# Fitting a nanobody to a DUF4031 protein

A tryptophan on one strand of the target, a DUF4031 domain-containing protein from Betaproteobacteria, offered its broad aromatic ring to a 126-residue nanobody. All structures and binding effects described here were computed, and would need experiments to confirm them.

Target sequence: MAVYVDDECIEWRGKVWCHMVADTPEELHIFAARIGLKRVWFQSQSNYPHYDITLSVRGRALQLGAILADRPTLLSCARELKRQIAVQQEVPAAQLTLVF

Starting nanobody: QVQLVESGGGLVQAGDSLRLSCAASGRSDMIAVSAWFRQAPGKEREFVAAIKLYNGKTYYADSVRGRFTISKDNAKNTVNLRMNSLKSEDTAIYYCAATLSLLVEDPGDEGEYDYWGQGTQVTVSS

Predicted starting complex, target first:
Amino acid sequence: MAVYVDDECIEWRGKVWCHMVADTPEELHIFAARIGLKRVWFQSQSNYPHYDITLSVRGRALQLGAILADRPTLLSCARELKRQIAVQQEVPAAQLTLVF
Amino acid sequence: QVQLVESGGGLVQAGDSLRLSCAASGRSDMIAVSAWFRQAPGKEREFVAAIKLYNGKTYYADSVRGRFTISKDNAKNTVNLRMNSLKSEDTAIYYCAATLSLLVEDPGDEGEYDYWGQGTQVTVSS
Repeated sequence: MAVYVDDECIEWRGKVWCHMVADTPEELHIFAARIGLKRVWFQSQSNYPHYDITLSVRGRALQLGAILADRPTLLSCARELKRQIAVQQEVPAAQLTLVF
Repeated sequence: QVQLVESGGGLVQAGDSLRLSCAASGRSDMIAVSAWFRQAPGKEREFVAAIKLYNGKTYYADSVRGRFTISKDNAKNTVNLRMNSLKSEDTAIYYCAATLSLLVEDPGDEGEYDYWGQGTQVTVSS
């Protein structure tokens, strides 16, 4: 039920970057859209799924209720996101059957 | 969208040196981490070396440490693998891999990389 950001200050391509994750993929993408991120920027193939965000976007995220997390918390959350995404892609055929 | 093309493979003798290059093309090129993997006949693909372009840190598999060097050539905009003291067990198809991710905890895990080249053959004869 929360969105997390870190404070890893990575200087790359003229900007300073950090990371954003959340407890669920749905909450993460809804929050990302609120702060102007595009879904295509999501690093879904990573072992640690996340958005890379600039410091200015991080500031907006914190104002809108994101929580500053240390590295162990951020990595643990991203690993759980990976697990949830994998489960969603393994939907059994019986669950796809419509009931009329 | 990123496309990767390897070059520099070939047939060499044990003890020789060889240099592989990986050129990237496509839309905006925001590659943050580049790596080399290899696959010998009948074996699983394995990690060789990686470089985090945003901080310059390098990583090597134990089997190549001290013999291989990964580097970025800014003038040619390529990521290169210099292979010295080649052995017959280095015979493999070598693949270039890349990701745009700024969060890579295990550069040796092929699951970290979204983009892959088609590979270049390196054959080391005795």

Numbering runs sequentially along each chain, without an antibody scheme. That tryptophan, target Trp12, initially met Leu53 and Tyr54 from the nanobody's CDR2 loop and Leu102 from CDR3. Other CDR3 residues reached target Tyr48 and Leu75 and a polar loop spanning Gln43 to Asn47. Each variant was made from the baseline, the best design up to that point.

## 1. M30A+E105V

Checked in silico, M30A+E105V looked like an upgrade. In CDR1, Ala30 only grazed target Arg13, where methionine had rested, and binder Asp29 gained a salt bridge to that arginine. In CDR3, Val105 gave up glutamate's salt bridge to target Arg71 but stayed against Tyr48 and Leu75, plausible partners for a nonpolar side chain. Either replacement could have been responsible, and both entered the baseline.

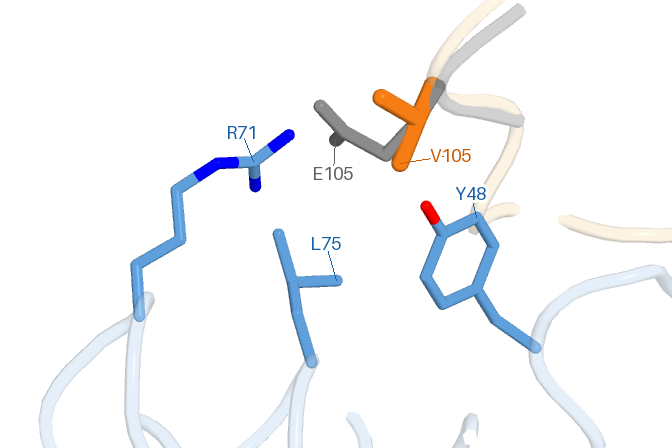
E105V beside target Tyr48, Arg71 and Leu75, with the old side chain gray, the new one orange and target residues blue. Only one of the repeated predictions is pictured each time, with dashes for its possible hydrogen bonds; the text goes by what most predictions agree on, which may be fewer bonds.

## 2. L100M

The predicted grip of the L100M variant neither tightened nor loosened. Leucine and methionine, similar in bulk, both just brushed target Gln43 and Asp52 from CDR3. Binder Glu112 gained a hydrogen bond to the backbone of target Asn47, and binder Asp114 settled against target Gln45, without evident benefit. The baseline kept leucine.

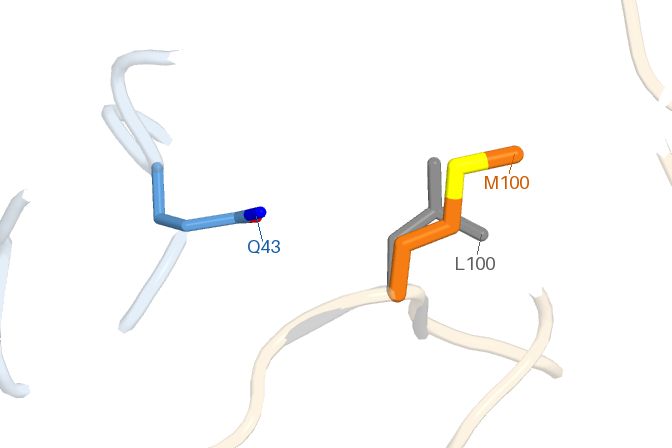
L100M beside target Gln43.

## 3. E112S

The E112S variant was predicted to bind worse and was dropped. Glu112 in CDR3 had lain against target Asn47 and hydrogen-bonded to it, whereas serine hardly reached it. Serine can also form hydrogen bonds, but was probably too short here.

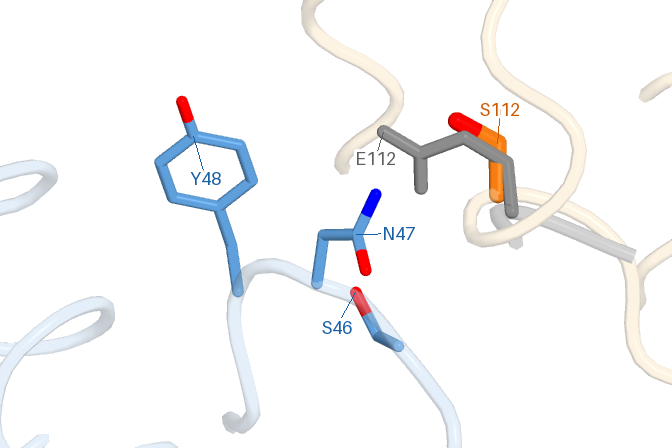
E112S beside target Ser46, Asn47 and Tyr48.

## 4. Y54S+E112G

The computed effect of Y54S+E112G on binding was strongly negative. Binder Tyr54 had covered target Ile10 and Trp12, while Glu112 had hydrogen-bonded to target Asn47. The variant could not be placed reliably, so its contacts were unknown. Losing the aromatic ring, the polar reach or both may have hurt, and neither replacement was kept.

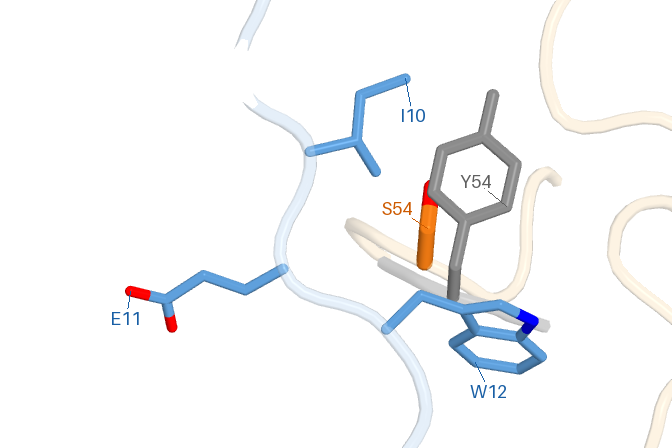
Y54S beside target Ile10, Glu11 and Trp12.

## 5. L100Y+L102K

In the model, L100Y+L102K looked like a major downgrade and was discarded. Binder Tyr100 remained peripheral. Lys102 preserved leucine's backbone hydrogen bonds to target His19 and Asp52 and its packing against Trp12, Trp17 and Asp52, but lost Ile10. In CDR1, Ala32 leaned onto target Trp12, and Asp29 traded its salt bridge with target Arg13 for a backbone hydrogen bond. Burying lysine's charge may have been costly, though that replacement was not tested alone.

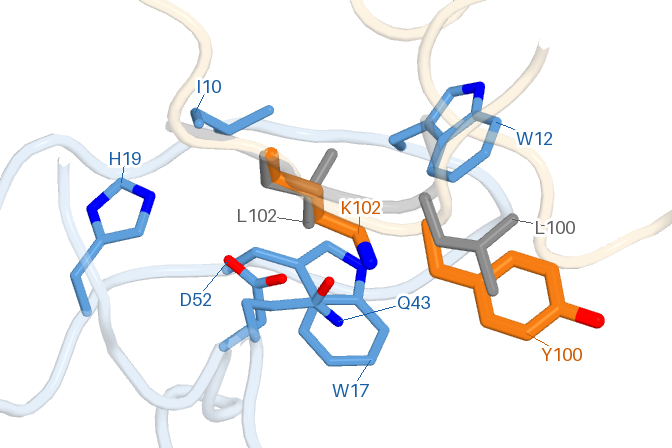
L100Y+L102K among target Ile10, Trp12, Trp17, His19, Gln43 and Asp52.

## 6. S101R+V105I

The modelled grip of the S101R+V105I variant loosened sharply, and the baseline stood. In CDR3, Ser101 had sat against target Gln43, and Val105 against target Tyr48 and Leu75. No trustworthy arrangement emerged afterward. A long, charged arginine may not have fitted in serine's space, but isoleucine could also have contributed.

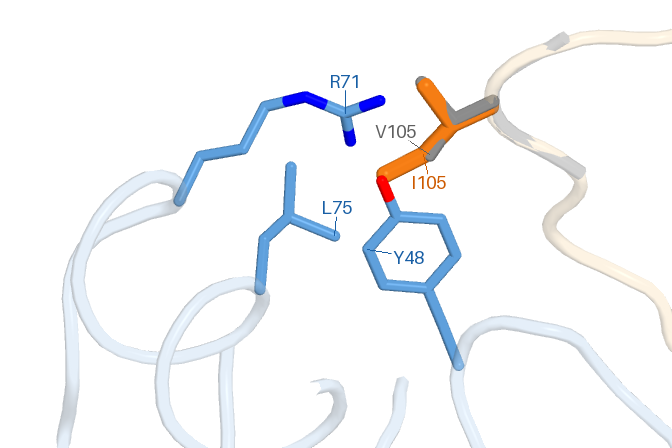
V105I near target Tyr48, Arg71 and Leu75, with the variant laid onto the earlier design's pose.

## 7. L53Y+V105I

The L53Y+V105I variant bound worse in the prediction and was set aside. Tyr53 pressed against target Trp12, which the baseline's leucine only skimmed, and Ile105 retained valine's contacts with target Tyr48 and Leu75. However, binder Leu102 lost its packing against target Ile10. Extra bulk at either position may have nudged CDR3 out of place.

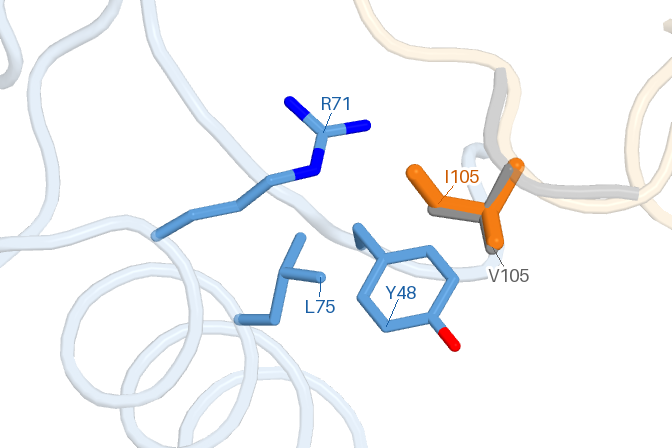
V105I beside target Tyr48, Arg71 and Leu75.

## 8. L102Y+L103I

The predicted effect of L102Y+L103I was severely negative, so both leucines stayed. Binder Leu102 had nestled among target Ile10, Trp12, Trp17 and Asp52, and Leu103 among target His19, Tyr48, His50 and Leu75. The new complex was too uncertain to interpret. Tyrosine is larger and isoleucine branches nearer the backbone, so either could have spoiled a close fit.

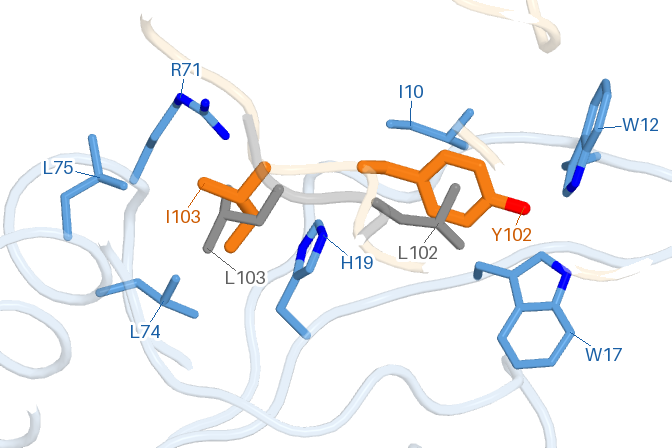
L102Y+L103I among target Ile10, Trp12, Trp17, His19 and Leu75.

## 9. L102I+D109Q

Evaluated computationally, L102I+D109Q looked like a steep downgrade and was not retained. It reshaped the binder side chain facing target Trp12 and Trp17 and replaced CDR3's Asp109, a hydrogen-bond partner of target Asn47, with a longer, neutral amide. Without a dependable structure, neither change could be singled out.

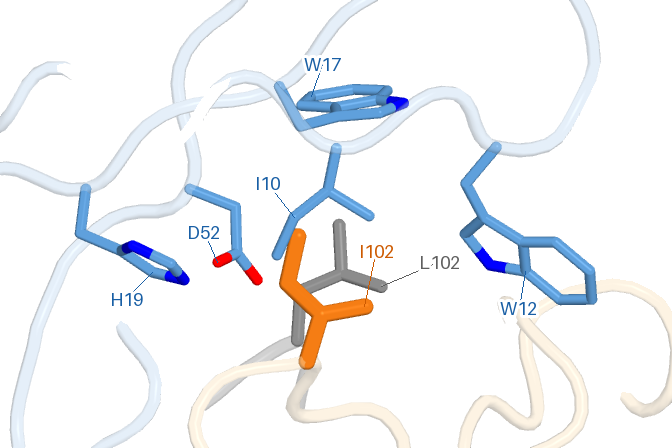
L102I among target Ile10, Trp12, Trp17, His19 and Asp52.

## 10. A32V

The computed grip of the A32V variant loosened greatly. From CDR1, valine rested on target Trp12, which alanine had scarcely met. Meanwhile, binder Ser101 lost its packing with target Gln43, Leu102 lost its backbone hydrogen bond to target Asp52, and Asp29's salt bridge to target Arg13 gave way to a backbone hydrogen bond. Valine seemed to act as a wedge, so that one closer contact disturbed others. Alanine stayed.

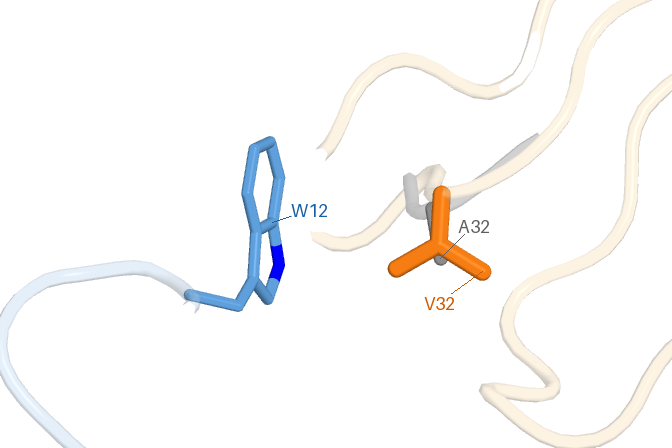
A32V beside target Trp12.

## 11. I31M

The I31M variant was predicted to bind about as well as the baseline, which remained unchanged. Both side chains made only glancing contact with target Trp12, suggesting that this CDR1 position contributed little directly.

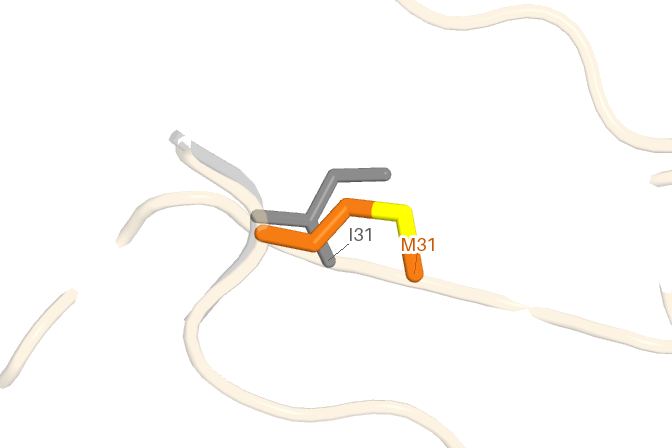
I31M, with no target residue close enough to be drawn.

## 12. Y54W+S101K

The modelled effect of Y54W+S101K was heavily negative, and the pair was dropped. Both replacements added bulk at existing contacts: binder Tyr54 with target Ile10 and Trp12, and Ser101 with target Gln43. No convincing binding geometry remained. Lysine echoed the earlier arginine at binder position 101, but neither was tested alone.

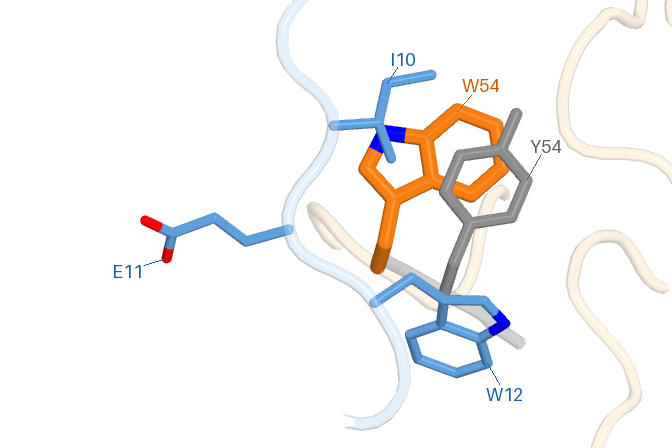
Y54W beside target Ile10, Glu11 and Trp12.

## 13. L53W+L103T

In silico, L53W+L103T looked like a large downgrade and went no further. Binder Leu53 had lightly touched target Trp12, whereas Leu103 had fitted against target His19, Tyr48, His50 and Leu75. The variant's placement was unresolved. Small, polar threonine may have filled that space poorly, or tryptophan may have crowded CDR2.

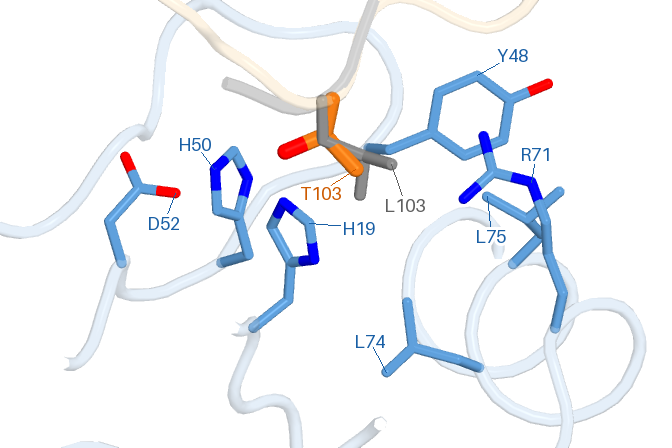
L103T among target His19, Tyr48, His50, Asp52 and Leu75.

## 14. I31V+L103I

The predicted grip of the I31V+L103I variant slackened drastically, leaving the baseline in place. Both replacements were conservative, yet no reliable complex emerged. Binder Ile31 had merely brushed target Trp12, making the altered branching at 103, against the target's rings and Leu75, the likelier but unproven cause.

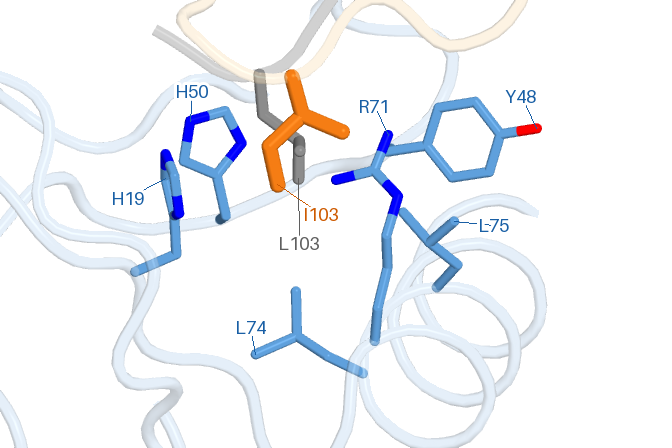
L103I among target His19, Tyr48, His50, Leu74 and Leu75.

## 15. D114Q

The D114Q variant was predicted to bind better. Asp114 in CDR3 had hardly reached target Gln43 and Gln45, while glutamine hydrogen-bonded to the former and lay against the latter. Its extra carbon and neutral amide, able to donate and accept hydrogen bonds, probably suited this polar loop. D114Q joined the baseline.

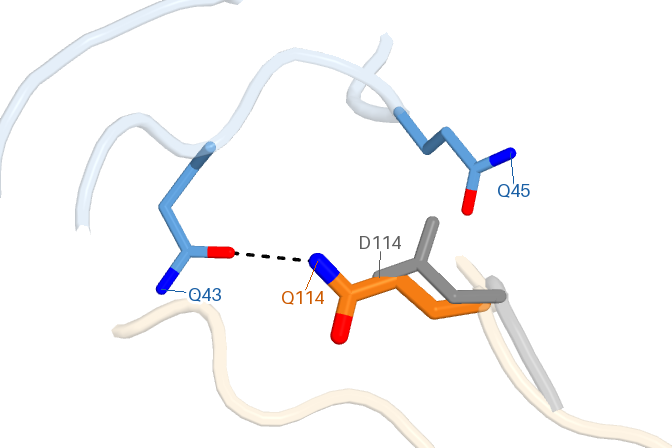
D114Q beside target Gln43 and Gln45.

## 16. L103N

The computed effect of L103N on binding was strongly negative, and leucine was retained. With asparagine, the nanobody had no credible placement. This lone replacement suggested that the space lined by target His19, Tyr48, His50 and Leu75 needed leucine's nonpolar surface, which an amide could not supply.

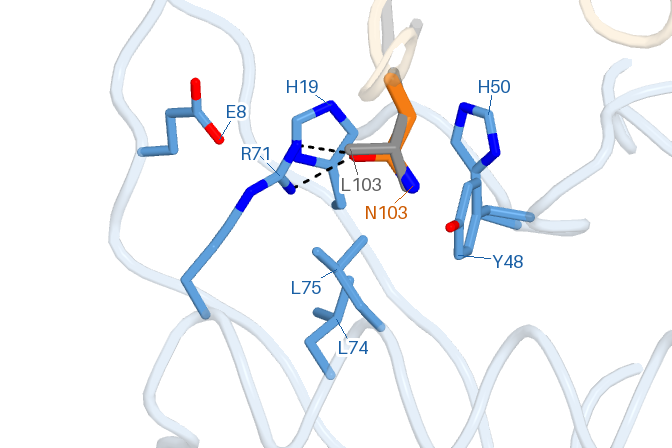
L103N among target Glu8, His19, Tyr48, His50 and Leu75.

## The resulting design

The best design carried M30A+E105V+D114Q. It was predicted to bind far better than the starting nanobody, with moderate confidence in its modelled interface.

Final nanobody: QVQLVESGGGLVQAGDSLRLSCAASGRSDAIAVSAWFRQAPGKEREFVAAIKLYNGKTYYADSVRGRFTISKDNAKNTVNLRMNSLKSEDTAIYYCAATLSLLVVDPGDEGEYQYWGQGTQVTVSS

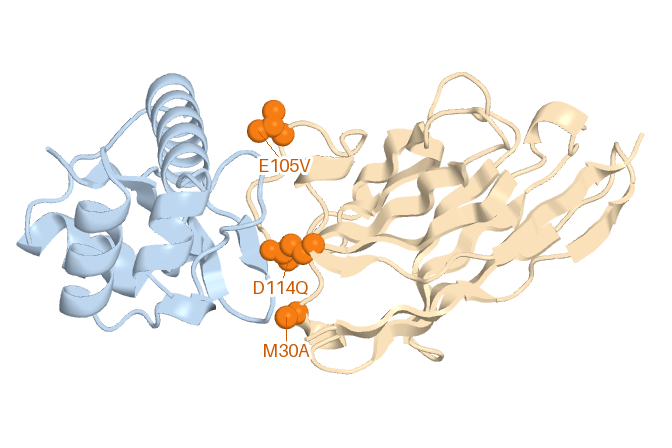
The final complex, with the target pale blue, the binder pale orange and side chains that differ from the start as orange spheres.

## What this target wants

The predictions favored a nonpolar center built on binder Leu102 and Leu103. Leu102 met target Ile10, Trp12 and Trp17 and made backbone hydrogen bonds to His19 and Asp52, while Leu103 fitted among target His19, Tyr48, His50 and Leu75. Binder Leu53 and aromatic Tyr54 helped cover target Trp12.

Around that center, they favored small binder residues at 32 and 101, and Ala30 together with Val105, a pairing accompanied by binder Asp29's salt bridge to target Arg13. The target's polar loop was best served by polar side chains with enough reach: binder Asp109 and Glu112 at target Asn47, and binder Gln114 at target Gln43 and Gln45.

The clearest things to avoid in the binder, each predicted from a single replacement, were a polar amide at 103, added bulk at 32 and a short side chain at 112. Paired replacements argued more tentatively against reshaping either central leucine, replacing Tyr54, or placing aromatics at 53 or long, positively charged residues at 101.